# Substitutions in a minibinder against endo-1,4-beta-xylanase Y

The target was endo-1,4-beta-xylanase Y from *Acetivibrio thermocellus*.

Target sequence: MEEPDANGYYYHDTFEGSVGQWTAAGPAEVLLSGRTAYKGSESLLVRNRTAAWNGAQRALNPRTFVPGNTYCFSVVASFIEGASSTTFCMKLQYVDGSGTQRYDTIDMKTVGPNQWVHLYNPQYRIPSDATDMYVYVETADDTINFYIDEAIGAVAGTVIEGLEHHHHHH

Starting binder sequence: MTEEERKALMKELEEILDELEEVAKKAGVDLPMFFLKYRARDFVKKQKTAEKVEKELKGLRKLIERNKAKL

All structures and binding changes described here were predicted by computation, and none was observed experimentally.

## Variant 1: Tyr38Met

Tyr38, in helix 2 of the binder, rested against target Gln101. Replacing it with methionine was predicted to be harmless but no improvement, so the starting design remained the running best. Met38 kept the contact, suggesting that it did not require a ring, although binder Arg39 lost its salt bridge to target Glu138.

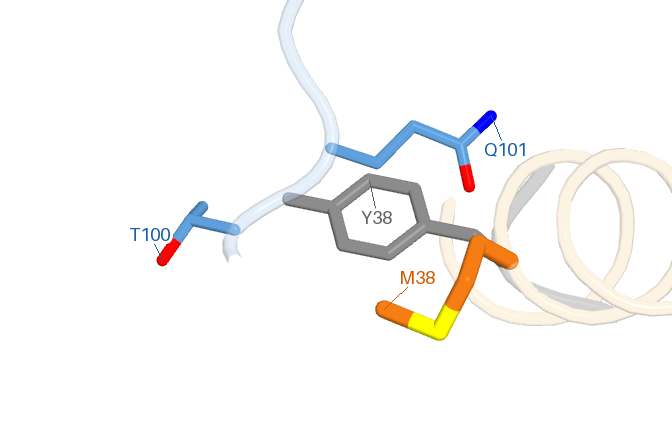
Tyr38Met, with the old side chain in gray, the new one in orange, and target Thr100 and Gln101 in blue. Each close-up shows one of several predicted models, with close polar atoms joined by dashes; the discussion ignores those that don't recur across predictions.

## Variant 2: Lys55Tyr

In helix 3, binder Lys55 lay against target Thr50. Tyrosine here was predicted to be harmful, and the binder could no longer be placed reliably. A rigid, neutral ring may have been a poor substitute for a flexible cation near target Asp142.

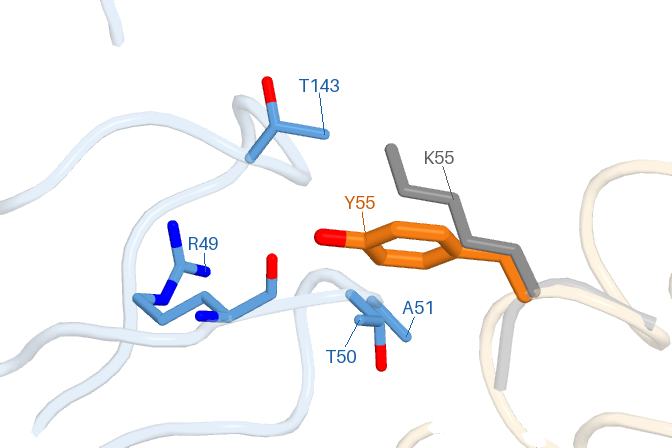
Lys55Tyr overlaid on the earlier pose, near target Arg49, Thr50, Ala51 and Thr143.

## Variant 3: Glu56Phe

Binder Glu56, in helix 3, touched target Pro27 and Trp53 and hydrogen-bonded to Thr50, Trp53 and Asn54. Phenylalanine was predicted to be neutral and was not retained. Its ring met target Pro27, Thr50 and Trp53, perhaps offsetting the lost hydrogen bonds, while binder Phe43 and Leu63 lost contact with Trp53 and Pro27, respectively.

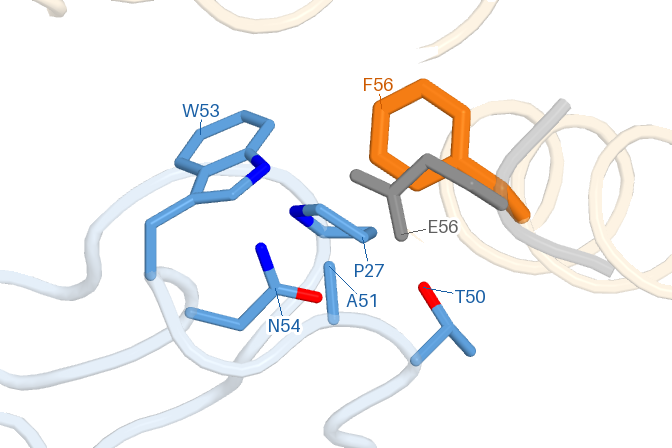
Glu56Phe among target Pro27, Thr50, Trp53 and Asn54.

## Variant 4: Arg66Tyr

From helix 3, binder Arg66 hydrogen-bonded to the backbone of target Pro27 and Ala28. The change to tyrosine was predicted to be harmful. The binding geometry became uncertain, so a poor fit of the bulky ring was only a possible explanation.

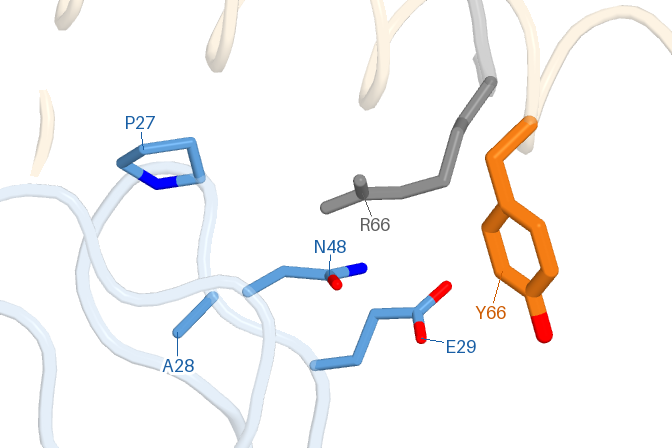
Arg66Tyr beside target Pro27, Ala28, Glu29 and Asn48.

## Variant 5: Leu36Glu and Lys52Arg

Binder Leu36 (helix 2) sat against target Gly26, and binder Lys52 (helix 3) formed a salt bridge with target Asp142. Together, the substitutions were predicted to be harmful, leaving no dependable model of the complex. Burying a carboxylate in place of leucine could have been costly, but neither change was tested alone.

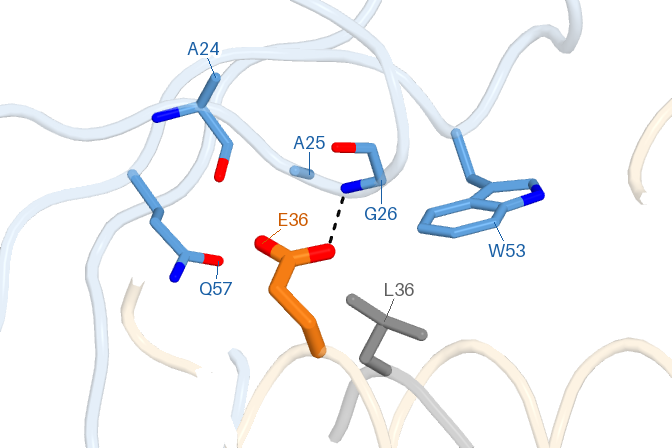
Leu36Glu near target Gly26, Trp53 and Gln57.

## Variant 6: Phe43Val and Lys52Arg

Binder Phe43, in helix 2, covered target Ala51 and Trp53, while binder Lys52 paired with target Asp142. This combination was predicted to be harmful, and the binder's placement was unresolved. Valine may have been too short to cover the tryptophan, although Lys52Arg, shared with the previous variant, could also have contributed.

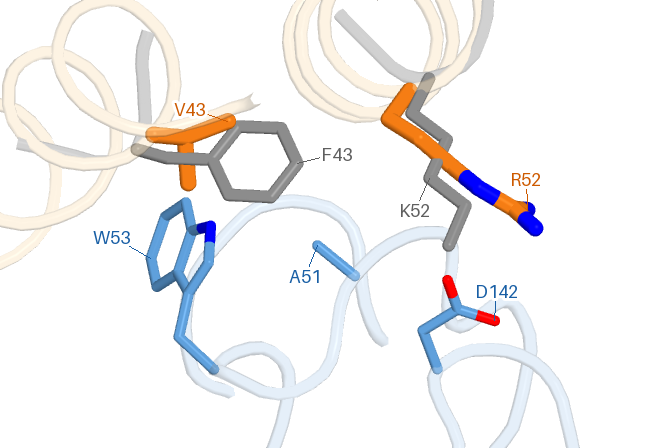
Phe43Val and Lys52Arg overlaid on the earlier pose, with target Ala51, Trp53 and Asp142.

## Variant 7: Phe34Lys and Arg39Gln

In binder helix 2, Phe34 touched target Val95. Binder Arg39 lay against target Trp53, Tyr103 and Tyr136, with a hydrogen bond to Tyr136 and a salt bridge to Glu138. Replacing both was predicted to be harmful. No reliable arrangement emerged, but glutamine lacks the charge for that salt bridge, which plausibly accounted for part of the loss.

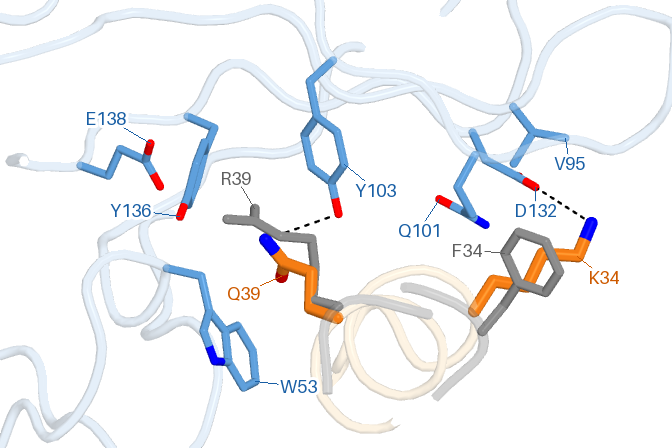
Phe34Lys and Arg39Gln with target Trp53, Val95, Tyr103, Tyr136 and Glu138.

## Variant 8: Arg39Lys

Binder Arg39 was next changed alone, at its site among the target's aromatic rings and Glu138. Lysine was predicted to be harmful and left the binding mode undefined. Positive charge was apparently insufficient, perhaps because arginine's flat guanidinium group can both lie against rings and donate hydrogen bonds in several directions.

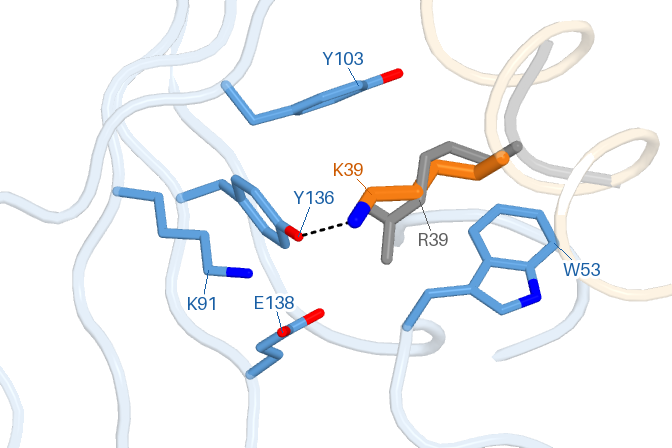
Arg39Lys among target Trp53, Lys91, Tyr103, Tyr136 and Glu138.

## Variant 9: Lys55Arg

Binder Lys55, which leaned on target Thr50, was changed to arginine. The substitution was predicted to be helpful, and this variant became the running best. Arg55 stayed against Thr50, hydrogen-bonded to its backbone and formed a salt bridge with target Asp142, probably owing to its longer reach. Elsewhere, binder Phe34 lost contact with target Val95.

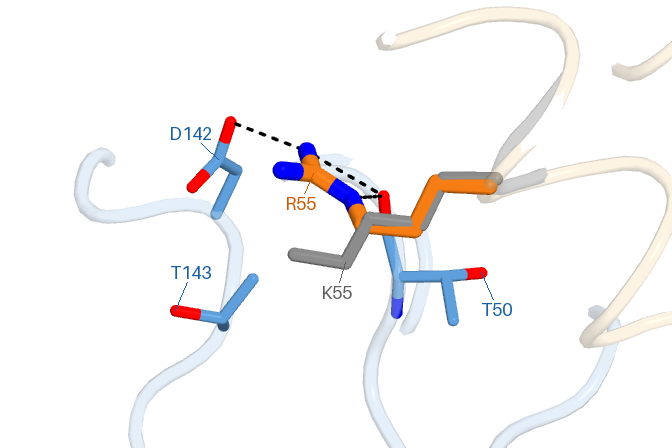
Lys55Arg beside target Thr50, Asp142 and Thr143.

## Variant 10: Pro32Thr

Pro32, in a binder loop, only grazed target Gln57 and Tyr134. Threonine was predicted to be very helpful and was carried forward. Thr32 hydrogen-bonded to Gln57 and settled against Tyr134. Binder Phe34 regained target Val95, and binder Leu36 and Ala40 now reached target Trp53. The new hydroxyl and a less constrained backbone may have let helix 2 seat more closely.

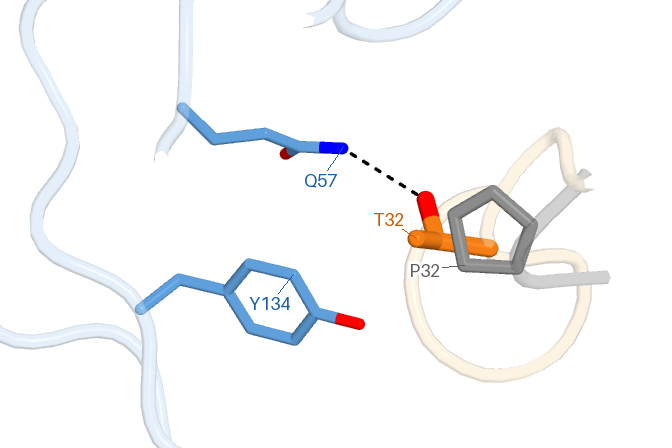
Pro32Thr with target Gln57 and Tyr134.

## Variant 11: Phe34Tyr and Leu36Phe

In the running best, Phe34 touched target Val95 and Gln101 and made a backbone hydrogen bond to Gln101, while binder Leu36 contacted target Gly26 and Trp53. Enlarging both residues was predicted to be very harmful. Tyr34 merely brushed Gln101, whereas Phe36 kept leucine's partners. Binder Arg55 lost target Thr143, and binder Arg66 lost its hydrogen bond to target Ala28, suggesting that the added bulk shifted the binder.

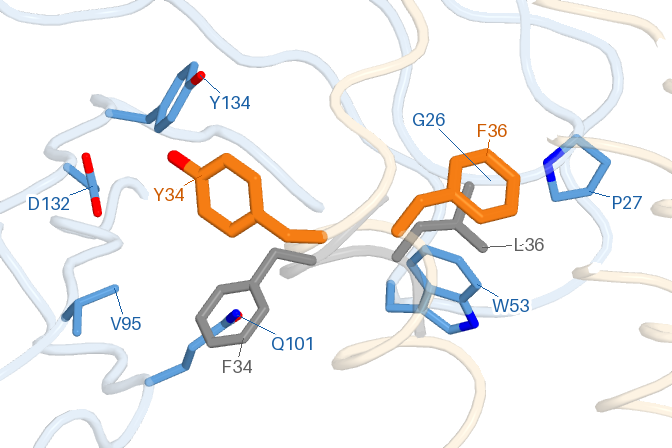
Phe34Tyr and Leu36Phe near target Gly26, Trp53, Val95 and Gln101.

## Variant 12: Leu36Ile

Binder Leu36, against target Gly26 and Trp53, was exchanged for its isomer. The predicted effect was harmful. Ile36 lost Trp53, binder Phe34 lost its hydrogen bond to target Gln101, and binder Phe35 traded target Tyr94 and Val95 for Ala25, Trp53 and Tyr136. Branching closer to the backbone may have disturbed the seating of helix 2.

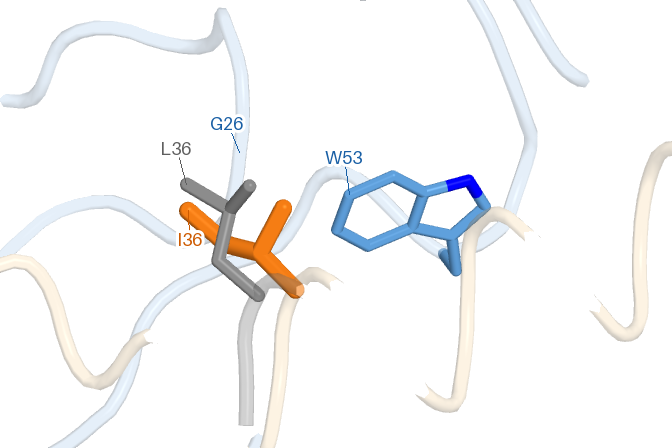
Leu36Ile with target Gly26 and Trp53.

## Variant 13: Asp42Glu and Glu56Met

Binder Asp42, in helix 2, had no persistent target partner. Binder Glu56 touched target Pro27 and Trp53 and hydrogen-bonded to Thr50 and Trp53. The pair of substitutions was predicted to be helpful, and both entered the running best. Glu42 still made no stable contact, while Met56 lay against target Ala51 and Trp53. Binder Arg55 lost its hydrogen bond to Thr50, and binder Arg39 came near the similarly charged target Lys91. Flexible nonpolar packing by methionine may have outweighed these costs, but its contribution was not isolated.

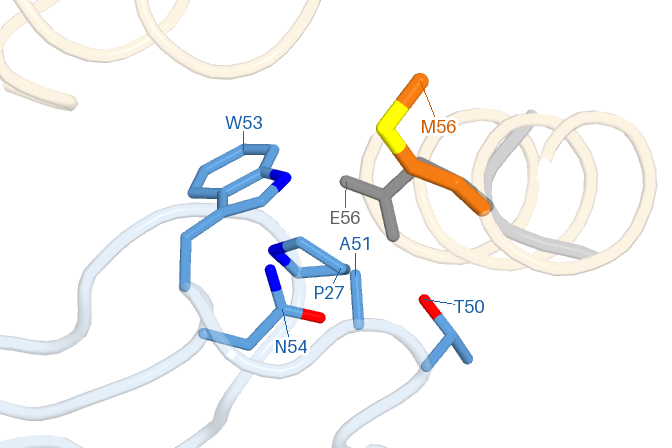
Glu56Met among target Pro27, Thr50, Ala51 and Trp53.

## Variant 14: Arg39Gln and Arg55Leu

Binder Arg39 and Arg55 formed salt bridges with target Glu138 and Asp142, respectively. Neutral residues at both positions were predicted to be very harmful. The complex could not be modelled with confidence, consistent with a need for cations opposite these carboxylates.

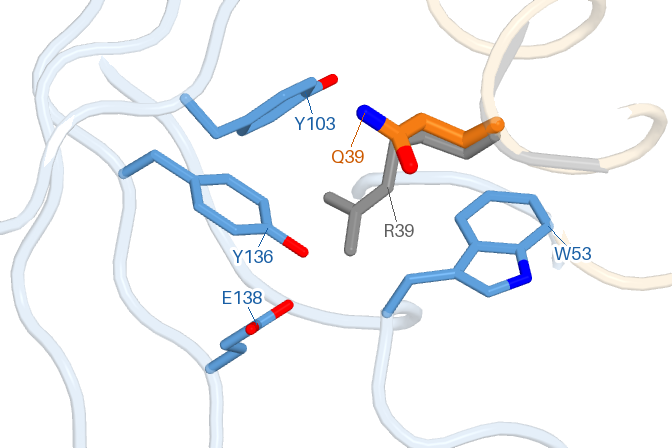
Arg39Gln overlaid on the earlier pose, with target Trp53, Tyr103, Tyr136 and Glu138.

## Variant 15: Leu36Ile

Isoleucine was now placed in the updated running best, where Leu36 still touched target Gly26 and Trp53. It was again predicted to be harmful. Ile36 kept both partners this time, but binder Phe35 lost target Val95 and Asp132, and binder Arg39 lost its hydrogen bond to target Tyr136. In both backgrounds, the altered branching seemed to unsettle neighbouring residues.

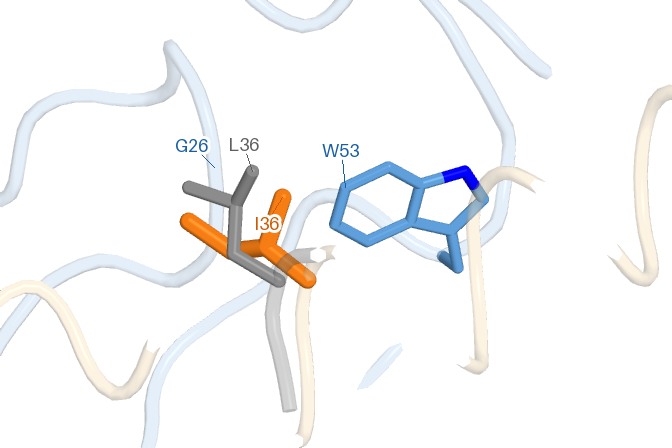
Leu36Ile beside target Gly26 and Trp53.

## Variant 16: Phe35Leu and Arg39Ile

Binder Phe35, in helix 2, nestled among target Gln93, Tyr94, Val95, Gln101, Tyr103, Asp132 and Tyr134. One turn along, binder Arg39 engaged target Trp53, Tyr103, Tyr136 and Glu138. The double substitution was predicted to be very harmful and gave no trustworthy placement. Smaller aliphatic side chains probably could not reproduce the ring's broad contact or arginine's polar bonds, though the two effects were not separable.

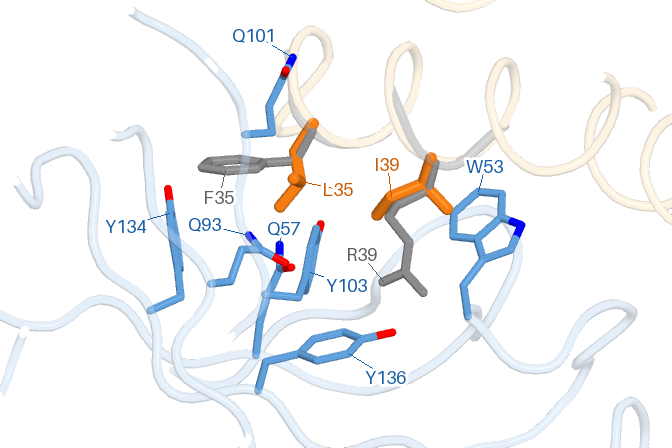
Phe35Leu and Arg39Ile overlaid on the earlier pose, with target Trp53, Gln93, Tyr103, Tyr134 and Tyr136.

## Variant 17: Phe34Lys and Leu63Gln

Binder Phe34 contacted target Val95 and Gln101, and binder Leu63, in helix 3, covered target Gly26 and Pro27. Making both polar was predicted to be very harmful. Lys34 touched only Gln101, without the backbone hydrogen bond, and Gln63 only Pro27. Poorer nonpolar cover of the target loop, or the new charge at binder position 34, may have been responsible.

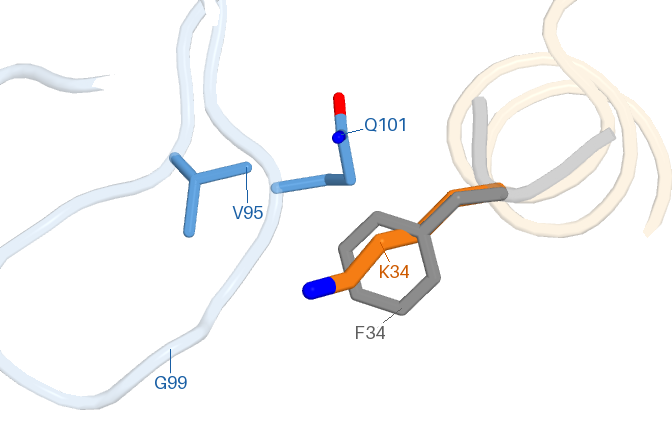
Phe34Lys near target Val95, Gly99 and Gln101.

## Variant 18: Phe34Gly and Arg66Lys

Binder Phe34 lay against target Val95 and Gln101, while binder Arg66 touched target Glu29 and hydrogen-bonded to the backbone of Pro27 and Ala28. These substitutions were jointly predicted to be helpful and were kept. Gly34 scarcely reached Gln101, and Lys66 had no lasting target contact. The contacts did not explain the gain, but neither original side chain appeared essential.

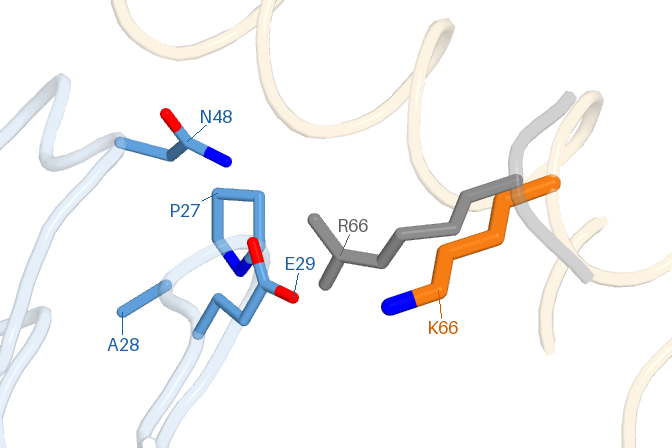
Arg66Lys beside target Pro27, Ala28, Glu29 and Asn48.

## Final design

The best design combined Pro32Thr, Phe34Gly, Asp42Glu, Lys55Arg, Glu56Met and Arg66Lys. Relative to the start, this set was predicted to be very helpful, and the interface was modelled with confidence.

Final binder sequence: MTEEERKALMKELEEILDELEEVAKKAGVDLTMGFLKYRAREFVKKQKTAEKVERMLKGLRKLIEKNKAKL

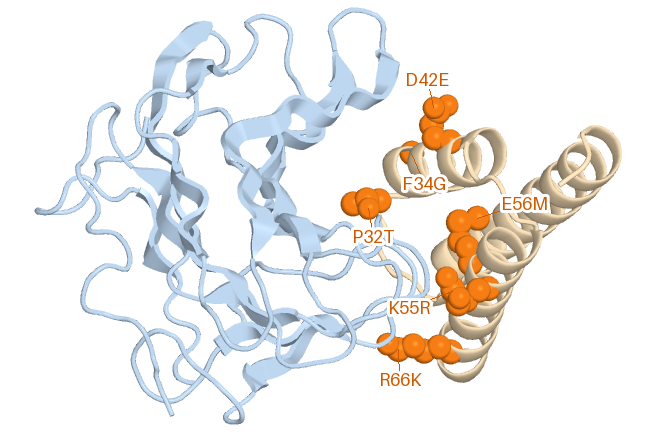
The final complex, with the target in pale blue, the binder in pale orange and the substituted side chains as orange spheres.

The predictions favored a binder with threonine at position 32, hydrogen-bonded to target Gln57, and arginines at 39 and 55, paired with target Glu138 and Asp142. They also favored nonpolar cover of target Trp53 and the Gly26–Pro27 loop, supplied by binder Leu36, Ala40, Phe43, Met56 and Leu63, and a ring at 35 against the target's strands. Support for binder Phe35, Phe43, Met56, Leu63 and the Lys52 salt bridge came only from paired substitutions, and Ala40 was never varied.

Substitutions disfavored on their own were lysine at binder position 39, isoleucine at 36, and tyrosine at 55 or 66. Every variant that replaced binder Leu36 or Arg39 was predicted to bind less well, as were the pairs containing arginine at 52, or lysine or tyrosine at 34.